Side-chain changes in a nanobody designed against a Chloroflexota methyltransferase domain protein

The target was a protein from Chloroflexota that contains a methylated-DNA-[protein]-cysteine S-methyltransferase DNA binding domain.

Target sequence: MPRTRLHPEFVAAVYTVVRAVPPGRVTTYGRVAALIPPPPSVDVRGYEQVKARWVGYAMADCPEDVPWQRVVNAAGRISPRPDEGPDLQRLLLLEEGVVFDKADRIDLARFGWEPDPGWHAANPGFLAPADGTDGQAVRDGRSR

Starting nanobody (VHH) sequence: EVQLVESGGGLVQAGGSLRLSCVASGIITDLLNMAWYRQPPGNERDWVATIHGSVTTYADSVKGRFTVSRDNAKNTLYLQMNSLEPEDTATYYCWDRARKIWGQGTLVTVSS

The predicted pose of the binder on its target:
């Protein structure tokens, strides 16, 4: 059974965030999810537990103009797409100047993208970081 | 409406070469994200090669022997196949990922 019960507003929000990631930068499923408020009728506590996975579902069937290659997991690893070859995401990121270490990970401190205040001002329906001091909303990376 | 038509298949001896073409009609913008697949007789369709913008990638079984390329002026995707082996015998299909459209296929038979 396909996972088609995602709220359309959530899916649109995912694509809005990912379209903003510039070439040579990456984000994670969790970082995207952290910007998106729970859709109407969704339990807030339950949403917090699943929202990163829901981003993954939305990305699996995203429009062609969405730069899907720039979304990686919390460890900085890519997700191969067998129907387009296992190396496509890596090669697209390499062409954009992203570097992988010997453990096949992307350094999220170096290549990670965070929306700036201008983007937040233009997109008021998205969550902003609650604090500017230590980035506690950034749970998809192990580093702070 | 977009259609993809493959051509260039045929019978060739092992060690030989063949060039496949996939001509797109109807939508004449670009062939930005395209792929070649093949289906051996009685088997599943297997991925062969992808071209996405300037990036190309290949299945391990064809690396070094096959080259995918594109001519946007002619709306044509090519697959150059060198050093052909009997295991390359299959119907070859082009795939437009953006539009989710398959071509009709062209048969390649490699005799030993």
């Amino acid at each position: 059974m396909p996972r088609t019960r995602l709220h359309p507003e959530f899916v649109a929000a995912v694509y809005t965030v990912v379209r903003a990631v510039p070439p040579g930068r990456v984000t994670t499923y969790g970082r995207v999810a952290a910007l998106i408020p729970p859709p109407p009728s969704v339990d807030v506590r339950g949403y917090e537990q699943v929202k990163a996975r829901w981003v993954g579902y939305a990305m699996a069937d995203c429009p062609e103009d969405v730069p899907w290659q720039r979304v990686v997991n919390a460890a900085g690893r890519i997700s191969p797409r067998p129907d387009e070859g296992p190396d496509l995401q890596r090669l697209l990121l390499l062409e954009e100047g992203v570097v992988f270490d010997k453990a096949d990970r992307i350094d999220l401190a170096r290549f990670g993208w965070e929306p700036d205040p201008g983007w937040h001002a233009a997109n008021p329906g998205f969550l902003a970081p609650a604090d500017g001091t230590d980035g506690q909303a950034v749970r998809d990376g192990r580093s702070r | 409406e977009v259609q993809l038509v493959e051509s260039g298949g045929g019978l060739v001896q092992a060690g030989g070469s063949l060039r496949l073409s996939c001509v797109a009609s109807g939508i004449i913008t670009d062939l930005l994200n395209m792929a070649w697949y093949r289906q051996p007789p009685g088997n599943e369709r297997d991925w062969v090669a992808t071209i996405h913008g300037s990036v190309t990638t290949y299945a391990d079984s064809v690396k070094g022997r096959f080259t995918v390329s594109r001519d946007n002026a002619k709306n044509t995707l090519y697959l150059q196949m060198n050093s052909l082996e009997p295991e390359d015998t299959a119907t070859y299909y082009c795939w437009d990922r953006a539009r989710k459209i398959w071509g009709q296929g062209t048969l390649v038979t490699v005799s030993s």

The site combined helical target residues, including L88, L91, L92 and E95, with loop residues E64, W68 and R81 through P86. Both chains are numbered sequentially, without an antibody numbering scheme. All structures and outcomes here are plausible computed predictions, untested by experiment.

Each trial made two changes to the template, meaning the best nanobody so far. Residues belong to the nanobody unless identified as the target's.

Trial 1. V55->F/K100->V scored below the template. In CDR2, V55 had rested against target L91, L92 and E95, while K100 in CDR3 only grazed target D61. The variant could not be placed reliably. Phenylalanine may have been too bulky beside the helix, although the lost lysine could also have mattered.

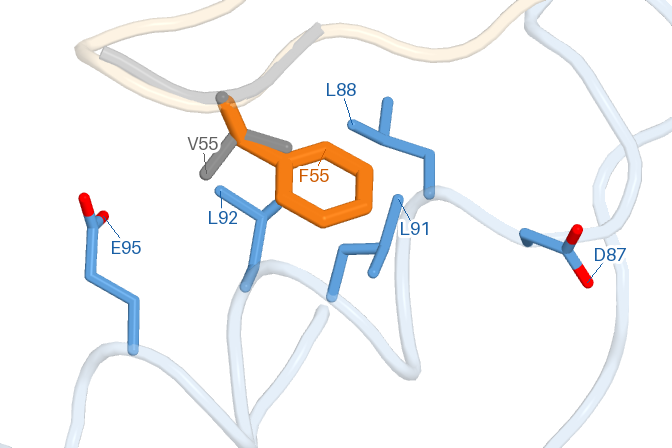
V55->F overlaid on the template pose near target L91, L92 and E95, with the old side chain gray, the new one orange and target residues blue. These views use one predicted model apiece and draw its polar contacts as dashes; the text follows the consensus of the predictions, so the two can differ.

Trial 2. H52->Y/V55->L was expected to reduce affinity. H52 in CDR2 had lain against target L88 and L92, beside the patch covered by V55. Both replacements were larger and may have crowded the helix, but no dependable complex emerged to show this.

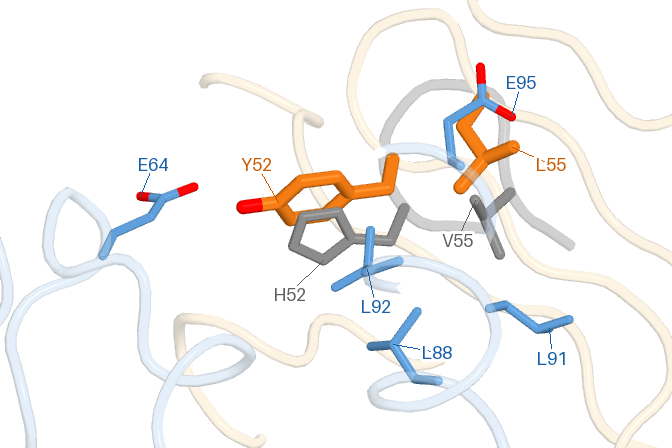
H52->Y/V55->L near target L88, L91, L92 and E95.

Trial 3. T57->Y/R97->L scored below the template. T57 in CDR2 had only brushed target D87 and L91. R97 in CDR3 had formed a salt bridge with target E84, despite lying near the like charge of target R81. The variant's position was uncertain, but leucine could not have supplied that bridge or any polar substitute.

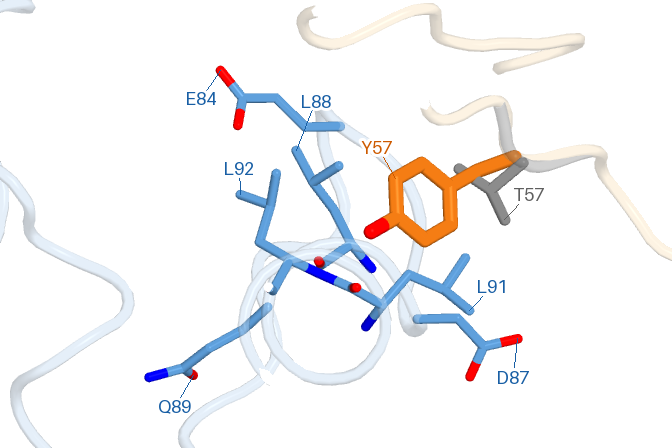
T57->Y overlaid on the template pose near target D87, L88 and L91.

Trial 4. With H52->R/R97->S, affinity was expected to fall. The changes put a charge where histidine had met target L88 and L92 and removed the arginine paired with target E84. Either might have been costly, and the model settled on no clear arrangement.

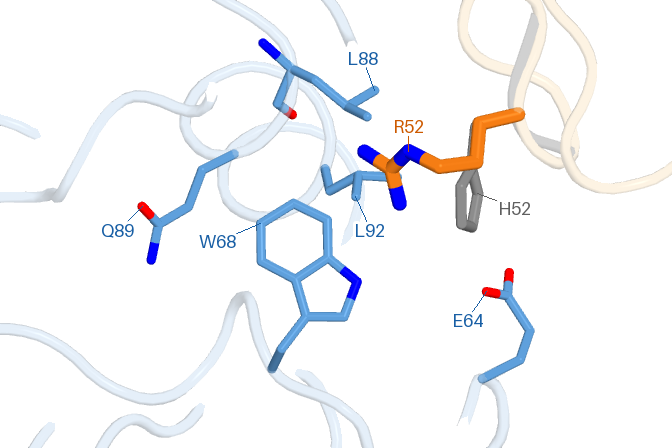
H52->R overlaid on the template pose near target W68, L88 and L92.

Trial 5. V55->M/A98->H also scored below the template. A long, flexible side chain replaced the compact valine on the target helix, and a ring replaced the CDR3 alanine touching target E64. Without a trustworthy complex, the cause remained open.

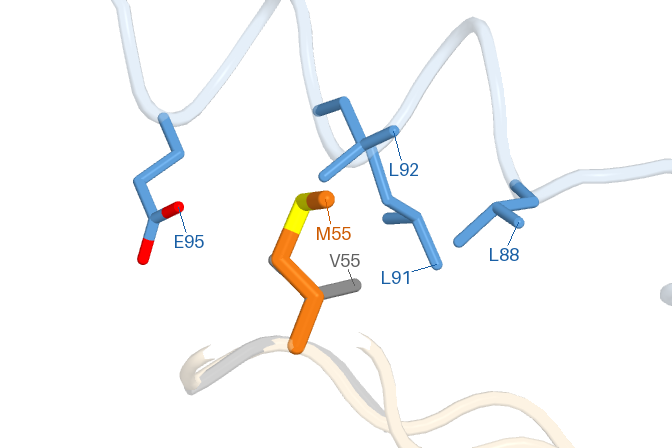
V55->M overlaid on the template pose near target L91, L92 and E95.

Trial 6. H52->L/K100->S was expected to reduce affinity. Leucine was a chemical match for target L88 and L92, but it lacked histidine's flat ring and hydrogen-bonding ability. K100 had made little contact. The variant docked ambiguously, suggesting that hydrophobicity at position 52 might not be enough.

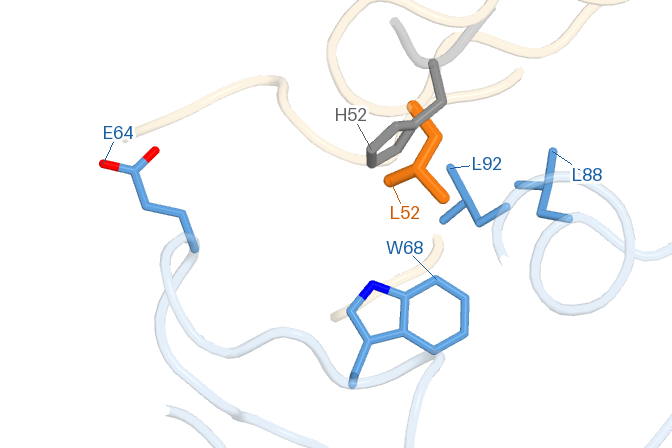
H52->L near target W68, L88 and L92.

Trial 7. T50->S/S54->D, both in CDR2, scored below the template. T50 had been in marginal contact with target E84 and L88, and S54 had hydrogen-bonded to target E95. No reliable placement was found, possibly because the new aspartate repelled that glutamate.

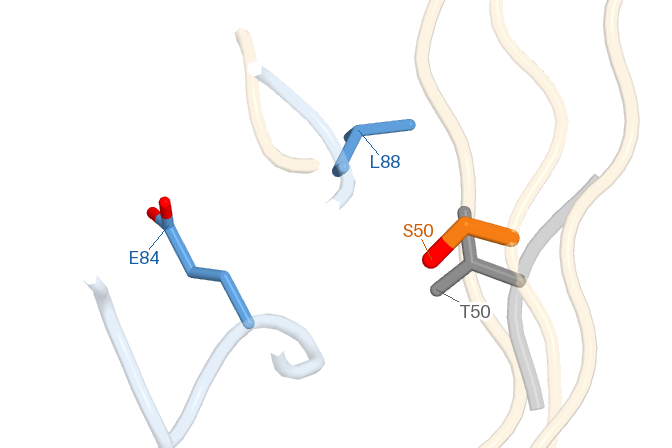
T50->S near target E84 and L88.

Trial 8. D30->N/H52->Y was expected to enhance affinity, and the variant became the template. Y52 kept the histidine's contacts with target L88 and L92 and also reached target W68, both lying against it and hydrogen-bonding to it. The longer, hydroxyl-tipped ring plausibly linked the two surfaces. Position 30 in CDR1 had no stable contact before or after, though removing its charge may have helped near an acidic site. Tyrosine's success here cast suspicion on V55->L in trial 2.

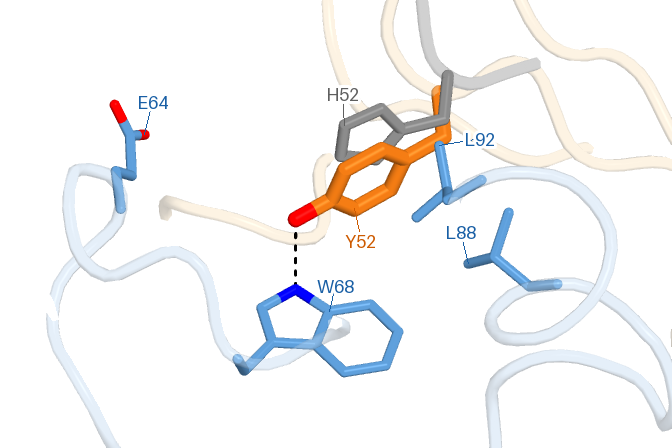
H52->Y near target W68, L88 and L92.

Trial 9. S54->P/A98->R scored far below the template. Proline removed the hydroxyl that had bonded to target E95 and would have constrained the CDR2 backbone. Arginine offered a complementary charge where alanine had touched target E64, but the complex was too uncertain to show any pairing.

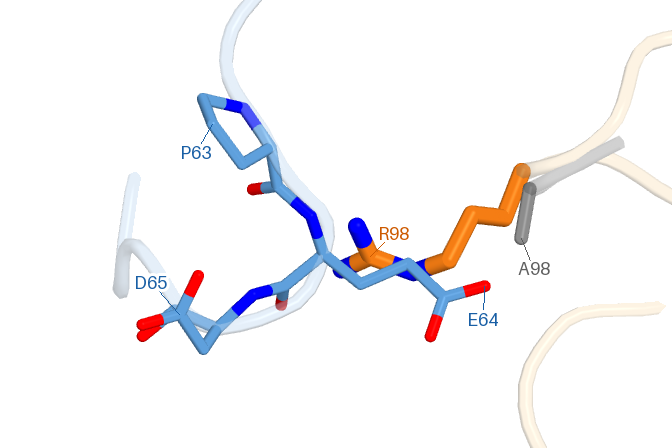
A98->R overlaid on the template pose near target P63, E64 and D65.

Trial 10. N33->R/R97->S scored above the template and was carried forward. In CDR1, N33 had lacked a lasting contact, whereas R33 lay against target W68 and formed a salt bridge with target E84, albeit near target R81. S97 hydrogen-bonded to the same glutamate. The bridge had thus moved from CDR3 to CDR1, perhaps explaining why serine was acceptable here, unlike in trial 4. T50 also gained a hydrogen bond to the target E84 backbone and contact with target L88, while L32 met target E64.

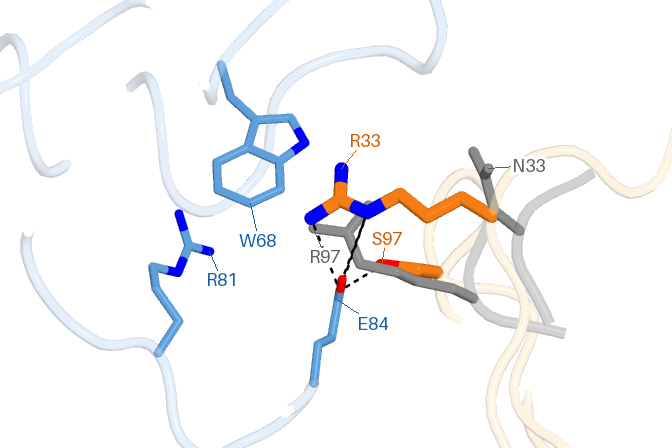
N33->R/R97->S near target W68, R81 and E84.

Trial 11. S97->K/A98->Y was expected to enhance affinity, and both changes were kept. K97 exchanged serine's hydrogen bond for salt bridges with target D83 and E84. Y98 extended alanine's contact with target E64 to target P63. Charge complementarity and broader coverage could each have contributed. Elsewhere, T57 met target L88 and K63 paired with target D87, while framework W47 lost contact with target P86.

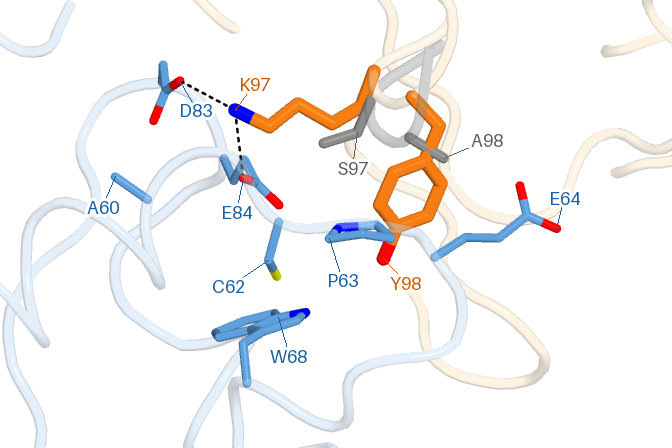
S97->K/A98->Y near target P63, E64, D83 and E84.

Trial 12. L32->N/K100->S scored above the template and replaced it. L32 in CDR1 had rested on target E64, which N32 only skimmed. K100 had by then formed a salt bridge with target D61, and S100 had no stable partner. These losses did not explain the gain. Indirect effects were possible, since W47 regained target P86 and T50 settled against target E84, although K63 lost its bridge to target D87.

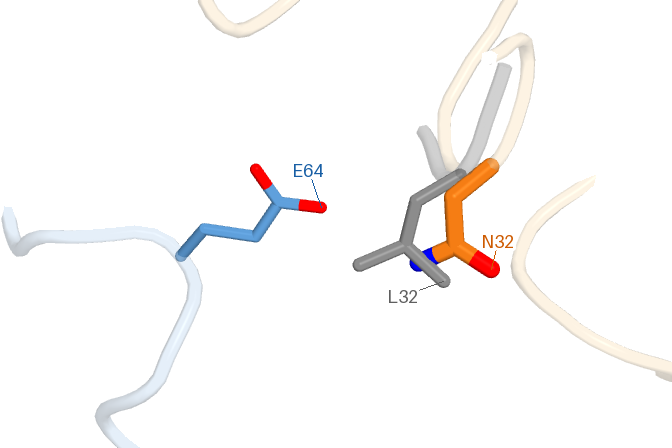
L32->N near target E64.

Trial 13. R33->Y/T50->V was expected to reduce affinity greatly. Tyrosine lacked the charge with which R33 had paired with target E84. Valine resembled threonine in shape but lacked its hydroxyl, a likely partner for the backbone of that same residue. The variant had no well-defined position, consistent with weakened polar anchoring.

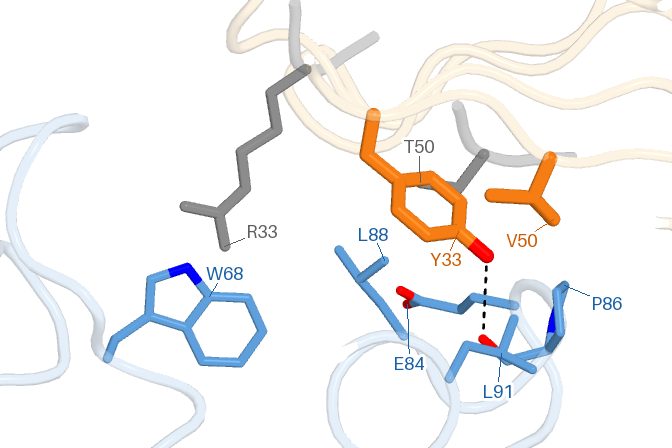
R33->Y/T50->V near target W68, E84 and L88.

Trial 14. S54->T/K97->S scored about level with the template, which was retained. T54 preserved the hydrogen bond to target E95. S97 gave up the salt bridge with target D83 but still touched target E84 and hydrogen-bonded to it, while framework Y37 no longer lay against target D83. Lysine therefore appeared dispensable, unless threonine had offset its loss.

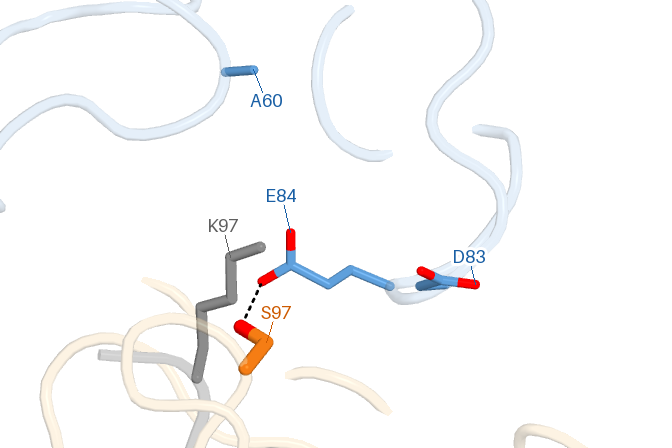
K97->S near target D83 and E84.

Trial 15. N32->H/V55->T scored far below the template. N32 had scarcely reached target E64, whereas V55 had sat against target L91 and L92. Threonine may have been too polar for those leucines, but the predicted complex was unreliable and the histidine could not be excluded as a cause.

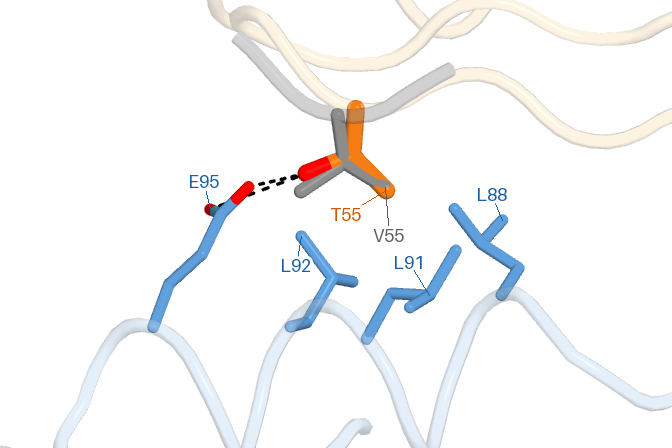
V55->T near target L88, L91 and L92.

Trial 16. For V55->I/W95->Y, a large drop in affinity was expected. I55 touched target L91 but no longer L92. In CDR3, W95 had lain against target D83, and the smaller Y95 held no consistent contact. W47 now met target D83, while T50 lost its close fit against target E84 and L88, suggesting that these conservative changes had shifted the interface.

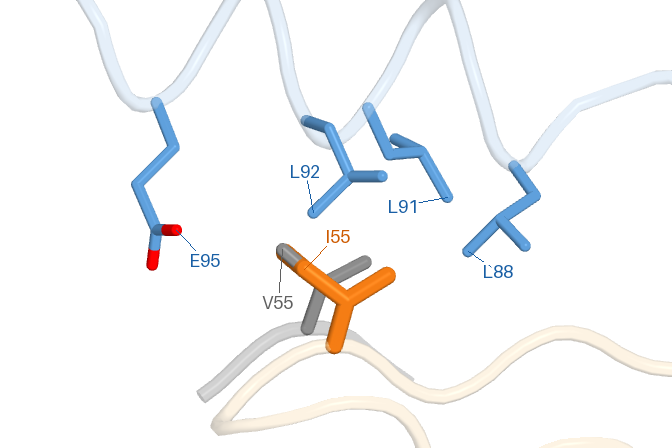
V55->I near target L91 and L92.

Trial 17. T50->Y/Y98->F scored far below the template. T50 had fitted against target E84 and L88 while bonding to the target backbone, and Y98 had covered target E64. The model could not position the variant with confidence. Crowding by Y50 seemed likely, though the hydroxyl lost at position 98 might also have counted.

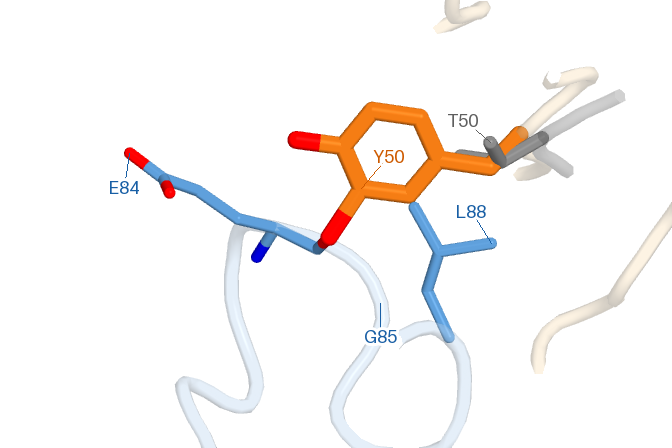
T50->Y near target E84, G85 and L88.

Trial 18. N30->D/R33->I was expected to reduce affinity sharply. I33 touched target W68, E84 and L88 but could not form arginine's salt bridge. D30 restored a negative charge and lost asparagine's faint contact with target E64. K97 switched its bridge from target D83 to E84, and T50 lost contact with target L88. Nonpolar contact apparently could not compensate for the less favorable charges.

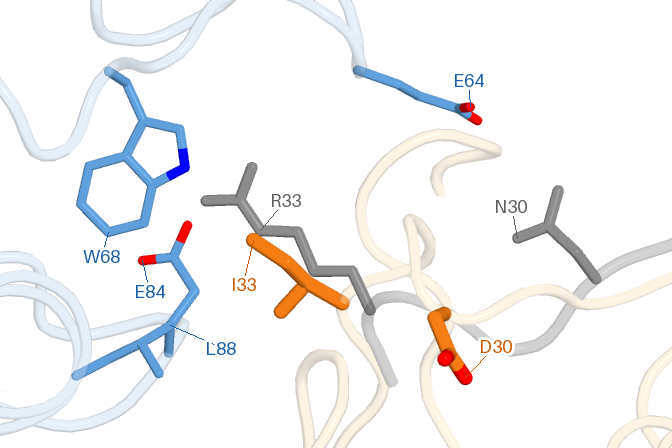
N30->D/R33->I near target E64, W68, E84 and L88.

The best design came from trial 12 and carried D30->N/L32->N/N33->R/H52->Y/R97->K/A98->Y/K100->S. It scored far above the starting nanobody, and its interface was predicted with confidence.

Final sequence: EVQLVESGGGLVQAGGSLRLSCVASGIITNLNRMAWYRQPPGNERDWVATIYGSVTTYADSVKGRFTVSRDNAKNTLYLQMNSLEPEDTATYYCWDKYRSIWGQGTLVTVSS

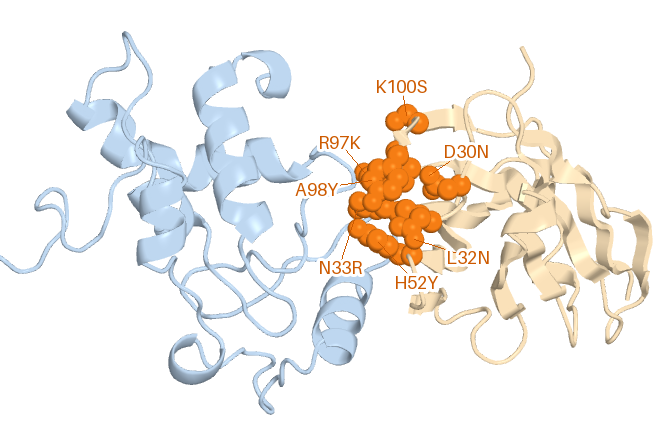
The final complex, with the target pale blue, the nanobody pale orange and side chains that differ from the start as orange spheres.

Because changes came in pairs, individual preferences remained inferences. At the acidic target loop, the predictions favored arginine at position 33 to pair with target E84, a small polar threonine at 50 to bond to its backbone, and lysine or serine at 97. Y37, W47 and W95 supplied an aromatic surface for target D83 through P86, and Y98 covered target E64.

Along the target helix, the predictions favored tyrosine at 52 to span target W68, L88 and L92, compact valine at 55 against target L91 and L92, and serine or threonine at 54 to bond to target E95. They weighed against added negative charge at 30 or 54, proline at 54, bulk at 50, and replacing R33 or W95. Every variant that altered V55 scored below its template.